The binder covered a surface of protein E6 from human papillomavirus type 60 where a loop rich in phenylalanine and cysteine lies beside a helix with exposed nonpolar side chains. A neighbouring strand and several basic residues line the rim.

Target sequence: MQMEEDRFPTTVADYCSEFDIPLKDLKLKCVFCRFYLTEQQLAAFYIKNLKLVWKNRYCFACCTPCLRLTAKFEAENYFQCMCKGEVLEVLTRIPLSSLSVRCFDCLTLLSFAEKIDCIISGQNFYLVRGRWRSYCRNCIEK

Starting minibinder, 76 residues: SMSRRLKEFALAVLEHQEGHPDSDRRAVRAAIRVVRRYLDDPDATDRQARRAFREIARKIGNPVFGENLDEYLAQF

The two are predicted to dock like this:
Amino acid sequence: MQMEEDRFPTTVADYCSEFDIPLKDLKLKCVFCRFYLTEQQLAAFYIKNLKLVWKNRYCFACCTPCLRLTAKFEAENYFQCMCKGEVLEVLTRIPLSSLSVRCFDCLTLLSFAEKIDCIISGQNFYLVRGRWRSYCRNCIEK
Amino acid sequence: SMSRRLKEFALAVLEHQEGHPDSDRRAVRAAIRVVRRYLDDPDATDRQARRAFREIARKIGNPVFGENLDEYLAQF
């Protein structure tokens, strides 16, 4: 039961809207390394629509290097299963266009086109802590 | 075990901090040596490791780093 968390904004967009702060003025620290995010790192976190971490009254995001470390840790500790993309809609009962998939390496949300790219290229889709992962265009070329 | 993987995550964050221009590089390098000792010691207990990590967090100014890593990882 999450009584206090429902009162705090959980995304950068909601934070900026709730507190009437332009994104360019927002300064947040990384929850792990505790350095301020650069403008580029904060924009990356914002575009990925990841959840903010609230510790008491302090708000944190996650810098790009630490986020990649969390993706690795989660994959290592919370891997559940994998499948080929061709069966994903049947397995989940969710249309591919509606299915949320993040990049295995960087956690960016995959576009529909990127999900199709993964299927065509024969990439696996991994279920990690109840959420699907494959590869964004920047990471798939490896 | 989960404790070993938390130590490896903590080490990776420290290595990232070591490269950061604002870090106290000497303090971070000392912390890295401590974490590596507990990672490489099969007789080390989780209690010993958590105590060492709290001291590292205090010295480098990140007290949350030491105890609640798994809790924070779960929020993304």

Every statement about binding here rests on a computed assessment of a modelled structure, with nothing measured. The starting binder laid helices 1 and 4 against the target, assisted by two loops. Each round modified the current lead, meaning the best design up to that point.

## Round 1: Q17M+F53L

Q17M+F53L was predicted to impair binding severely. Binder Q17, in helix 1, had hydrogen-bonded to the backbone of target C33 and rested against C33 and F35, while binder F53, in helix 3, had no consistent target contact. The variant could not be placed reliably on E6, and neither substitution could be blamed alone. The starting design remained the current lead.

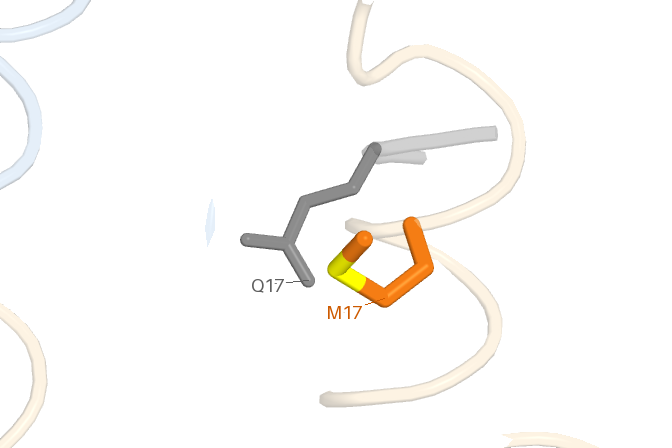
Q17M with the old binder overlaid on the new pose, the old side chain gray and the new one orange; target residues, blue elsewhere, are too distant to appear. In every panel, a dashed line is a polar contact in that particular model; the description keeps to bonds found in a majority of the models.

## Round 2: F76E

F76E left predicted binding essentially unchanged and was not kept. The binder's terminal phenylalanine had nestled among target F32, F45, V53, C62 and T70. Glutamate instead formed a salt bridge with target R102, hydrogen-bonded to S100 and, through its backbone, to K51, and lay against R131. These polar contacts may have offset the lost nonpolar packing.

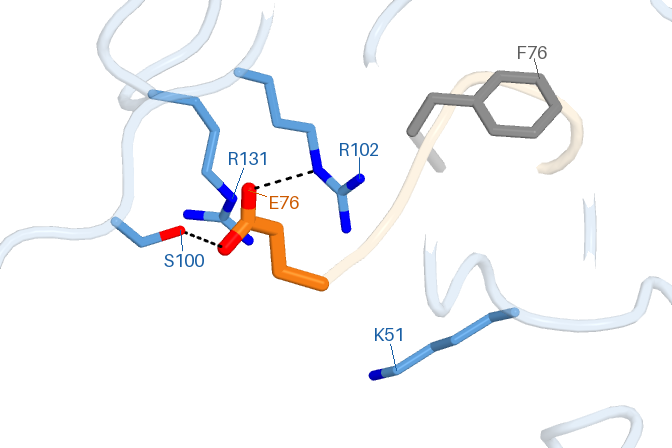
F76E with target K51, S100, R102 and R131, the old binder overlaid on the new pose.

## Round 3: V64Q

V64Q was predicted to destabilize the complex and was dropped. This binder loop valine had only grazed target R34, whereas glutamine hydrogen-bonded to it. Elsewhere, binder D70 lost its hydrogen bond to target Y78. The new bond may not have repaid that loss and the cost of drawing a polar group out of water.

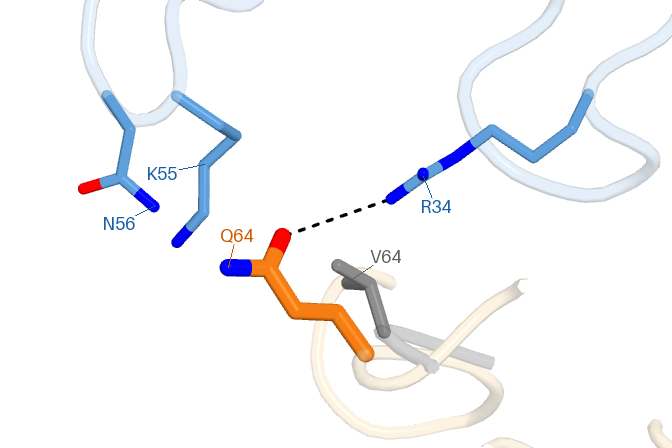
V64Q beside target R34, K55 and N56.

## Round 4: M2N+S23I

M2N+S23I was predicted to improve binding and became the current lead. At the start of binder helix 1, methionine had leaned on target N77, while asparagine only brushed Y78. In the loop after that helix, isoleucine packed against target F35, which serine had scarcely reached. Binder D70 also gained a salt bridge with target R129. A nonpolar side chain suits an aromatic neighbour, but this round could not apportion the credit.

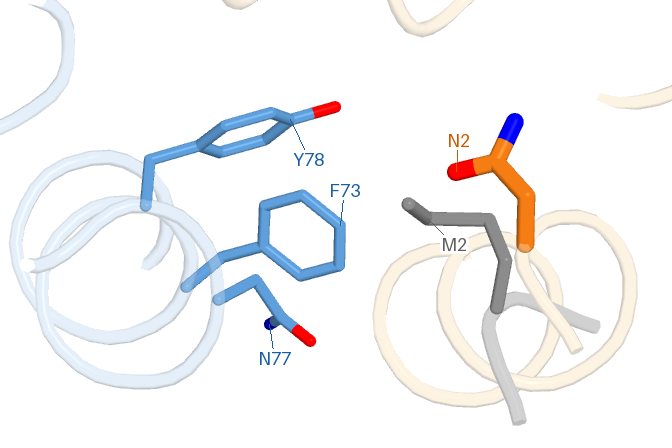
M2N near target F73, N77 and Y78.

## Round 5: Q75E

A large loss of binding was predicted for Q75E, which was discarded. In binder helix 4, glutamine had hydrogen-bonded to the backbone of target L52. Glutamate instead touched target V53 and paired with K55, while binder E67 lost its own salt bridge to that lysine and binder L69 came away from target F32. The added charge may simply have displaced an existing ion pair at the expense of packing.

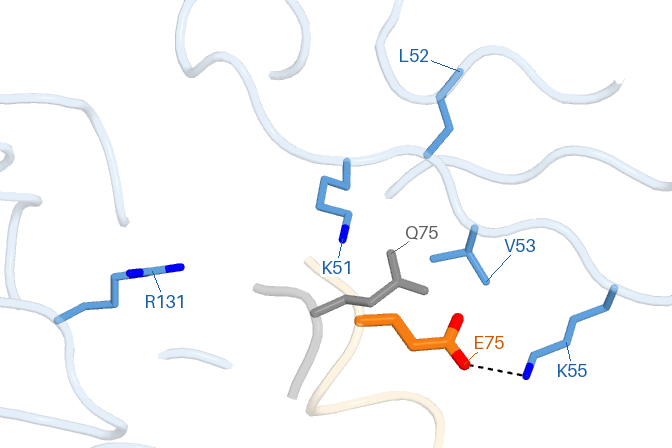
Q75E among target K51, L52, V53, K55 and R131.

## Round 6: F9V+L73Y

F9V+L73Y was predicted to destabilize the complex greatly, so the current lead stood. Binder F9 had covered target F32, L69 and F73, and binder L73 had met target F32, T70 and F73 from helix 4. No dependable bound arrangement emerged for the variant. Shrinking one central side chain while enlarging the other plausibly spoiled the fit, though either might have sufficed.

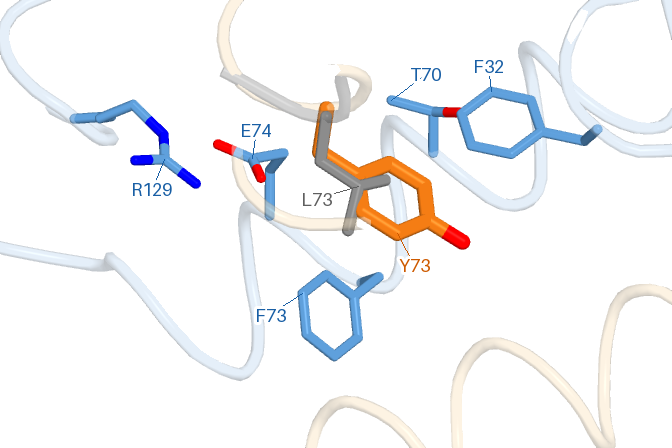
L73Y with target F32, T70, F73, E74 and R129.

## Round 7: L73I

L73I was predicted to stabilize the complex and was carried forward. Isoleucine kept leucine's contacts with target F32, T70 and F73 and added E74. In binder helix 1, F9 now reached target T70, and V13 reached target C66. Moving the side chain's branch point, with no change in size or polarity, apparently let the helices settle more closely on this patch.

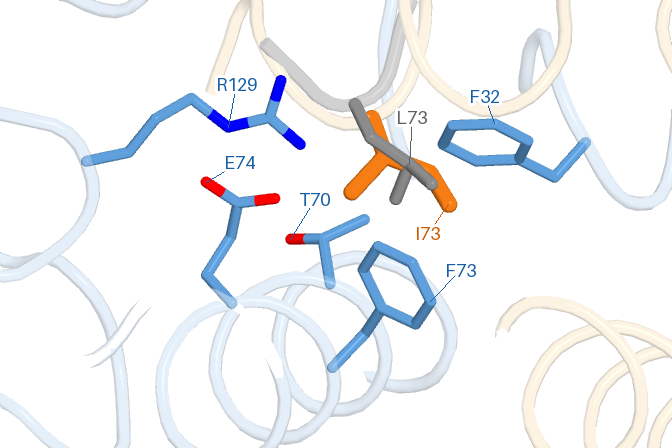
L73I with target F32, T70, F73, E74 and R129.

## Round 8: Q17M

On its own, Q17M was predicted to improve binding slightly, and it joined the current lead. Methionine gave up the hydrogen bond to the backbone of target C33 but stayed against C33 and F35, nonpolar partners suited to its flexible chain. This cast suspicion on F53L, or the combination, in round 1, although the surrounding sequence had since changed.

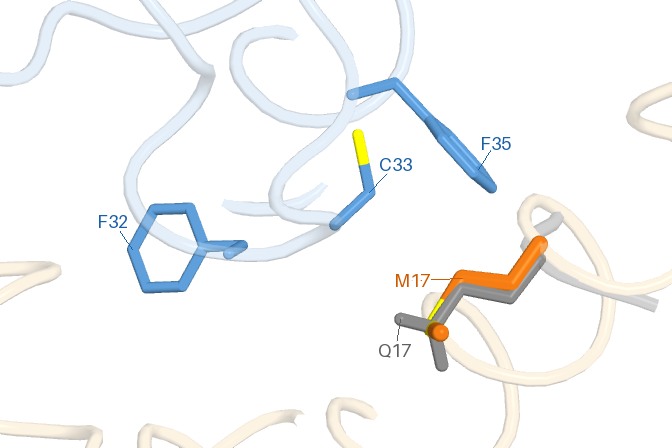
Q17M beside target F32, C33 and F35.

## Round 9: N62D

N62D was predicted to impair binding and was set aside. This binder loop asparagine had hydrogen-bonded to the backbone of target F32 and lain against R34. Aspartate turned to target K55 and formed a salt bridge. Its side chain cannot donate a hydrogen bond, which may explain why it left the backbone, and the ion pair seemed a poor replacement.

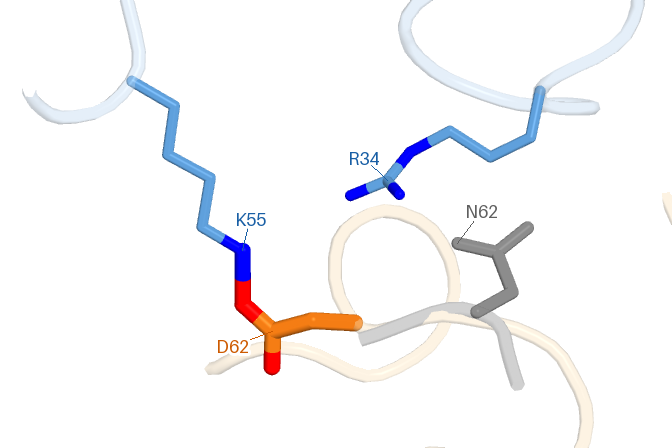
N62D with target R34 and K55, the old binder overlaid on the new pose.

## Round 10: M17F

With M17F, the complex was predicted to be far less stable, and methionine stayed. The ring retained target C33 and F35 and also reached C63 and C66, but binder V13 lost contact with target F32 and C33. The rigid bulk probably propped helix 1 away from that loop in a way that glutamine and methionine had not.

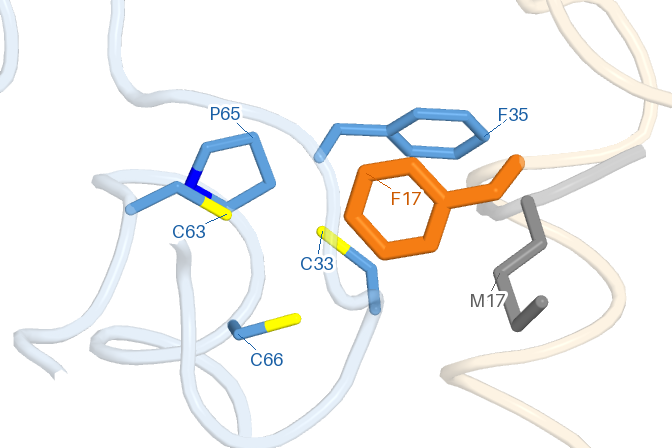
M17F among target C33, F35, C63, P65 and C66.

## Round 11: A12V

A12V was predicted to impair binding and was not adopted. Both side chains, in binder helix 1, touched target L69, so valine found no new partner, and neighbouring binder V13 lost target C33. The helix may have sat too close to the target here to accept a branched residue comfortably.

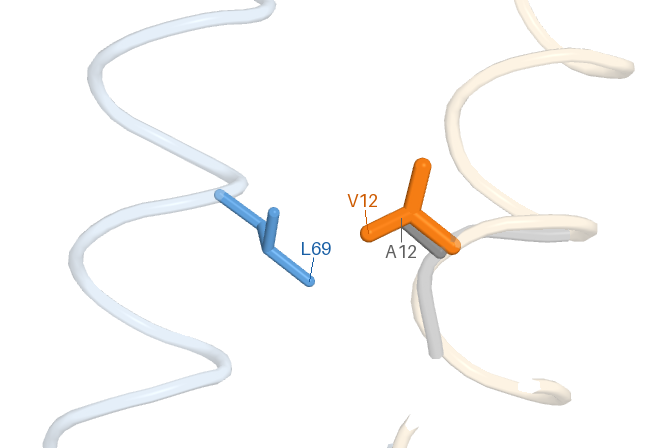
A12V against target L69.

## Round 12: I23S

The reversion I23S made no appreciable difference to predicted binding, and the current lead kept isoleucine. Serine still contacted target F35, and binder D22 joined it there. Isoleucine thus appeared dispensable in this background, which weakened the case for crediting it with the gain in round 4.

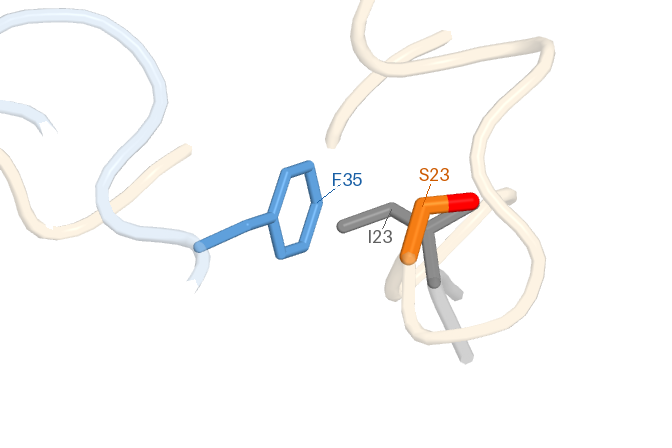
I23S beside target F35.

## Round 13: V64E

A less stable complex was predicted for V64E, so valine was retained. By now binder V64 rested on target F32. Glutamate exchanged that contact for salt bridges with target R34 and K55, while binder N62 lost its hydrogen bond to the target F32 backbone. Together with V64Q, this suggested that longer polar side chains suited the position poorly even when they found partners.

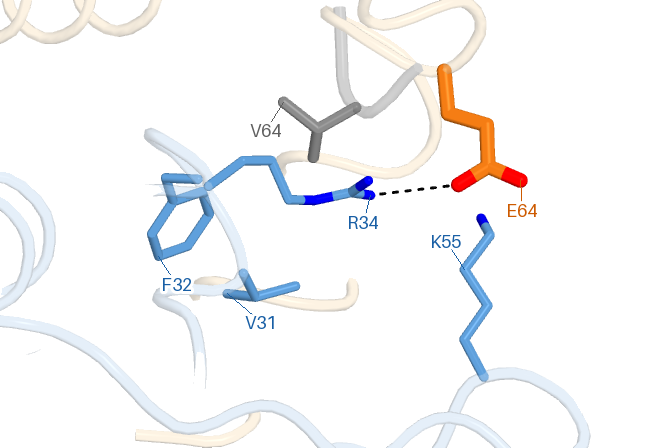
V64E with target V31, F32, R34 and K55.

## Round 14: N2R+L6F

N2R+L6F left the predicted stability of the complex about level, and neither was kept. Binder N2 had only skimmed the target, whereas arginine lay along target Y78 and hydrogen-bonded to it, but also approached the like-charged R129. Binder position 6 contacted target F73 as either leucine or phenylalanine. Attraction and repulsion may have cancelled, though the two substitutions were not separated.

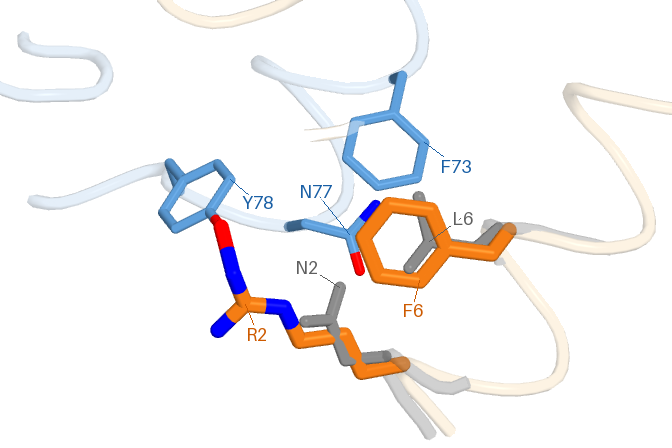
N2R+L6F near target F73, N77 and Y78.

## Round 15: N2Y

N2Y was predicted neither to improve nor to impair binding noticeably, and asparagine stayed. Tyrosine turned a glancing contact with target F73 into packing, while binder A74 lost its backbone hydrogen bond to target R131. Extra contact at this end of helix 1 seemed to count for little.

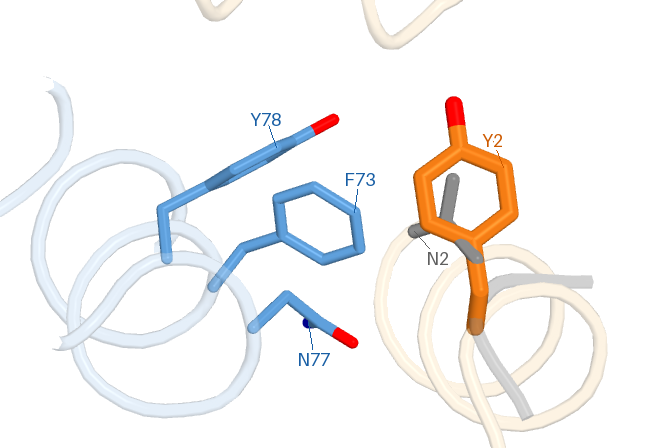
N2Y near target F73, N77 and Y78.

## Round 16: H16Y+Y72I

H16Y+Y72I was predicted to impair binding drastically and was rejected. Binder H16 had fitted against target C33, C63 and P65, and binder Y72 had spread over target V31, F32 and V53. The variant's placement was too uncertain to yield contacts. Crowding at helix 1, loss of the aromatic ring in helix 4, or both could have been responsible.

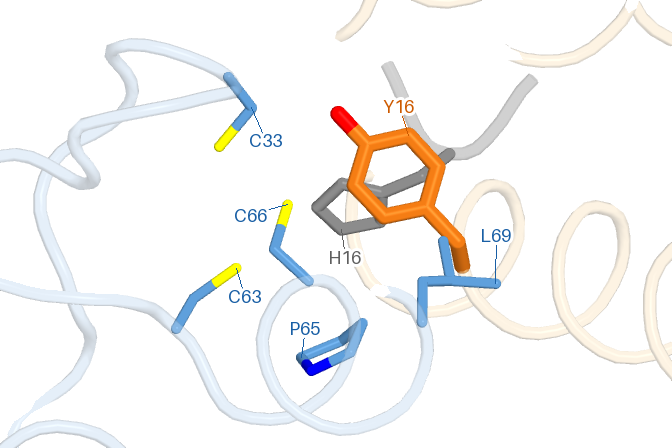
H16Y among target C33, C63, P65, C66 and L69.

## Round 17: I23A

Predicted binding was much the same with I23A, which was not taken up. Alanine hardly reached target F35, where isoleucine had packed, but binder D22 made contact with that ring. As with serine, the neighbouring residue may have compensated.

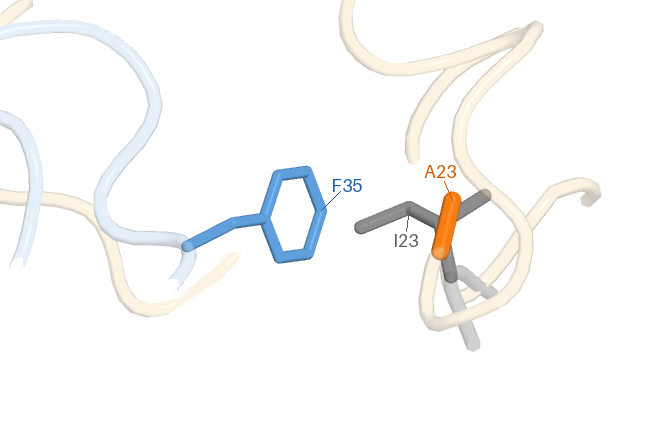
I23A beside target F35.

## The resulting design and the target's preferences

The best design was the one from round 8, carrying M2N+Q17M+S23I+L73I, and it was predicted to bind far better than the start.

Final sequence: SNSRRLKEFALAVLEHMEGHPDIDRRAVRAAIRVVRRYLDDPDATDRQARRAFREIARKIGNPVFGENLDEYIAQF

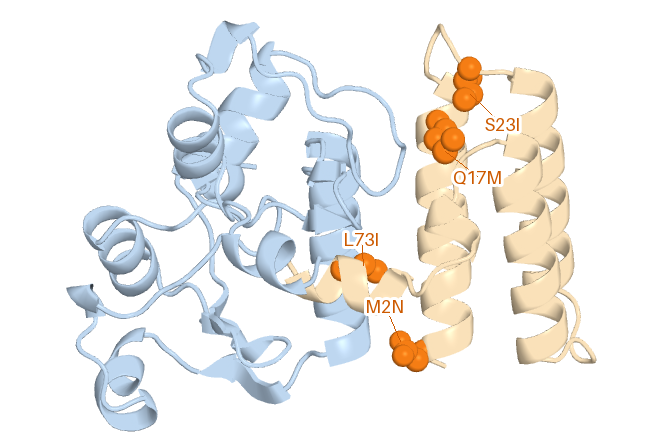
The whole final complex, with the target pale blue, the binder pale orange and the side chains that differ from the start as orange spheres.

The predictions favored a closely fitted nonpolar face around target F32 and the adjoining helix. Binder F9, V13, L69, Y72 and I73 supplied it, with isoleucine preferred to leucine at 73. Along binder helix 1, they favored a small residue at 12 and a flexible one at 17, with H16 retained against the target cysteines. The evidence for F9, H16 and Y72 came only from their contacts and from paired substitutions.

At the rim, the predictions favored binder N62, bonded to the target F32 backbone, a compact nonpolar residue at 64, and neutral glutamine at 75. Binder D70 made polar links to target Y78 and R129 but was never varied. Binder positions 2 and 23 tolerated several side chains, and 76 accepted glutamate with a different set of partners.

The changes to avoid, by these predictions, were added bulk at binder 12 or 17 and acids at binder 62, 64 or 75. Each of those acids gained a salt bridge with target K55, yet each cost a contact with target F32 and was predicted to impair binding.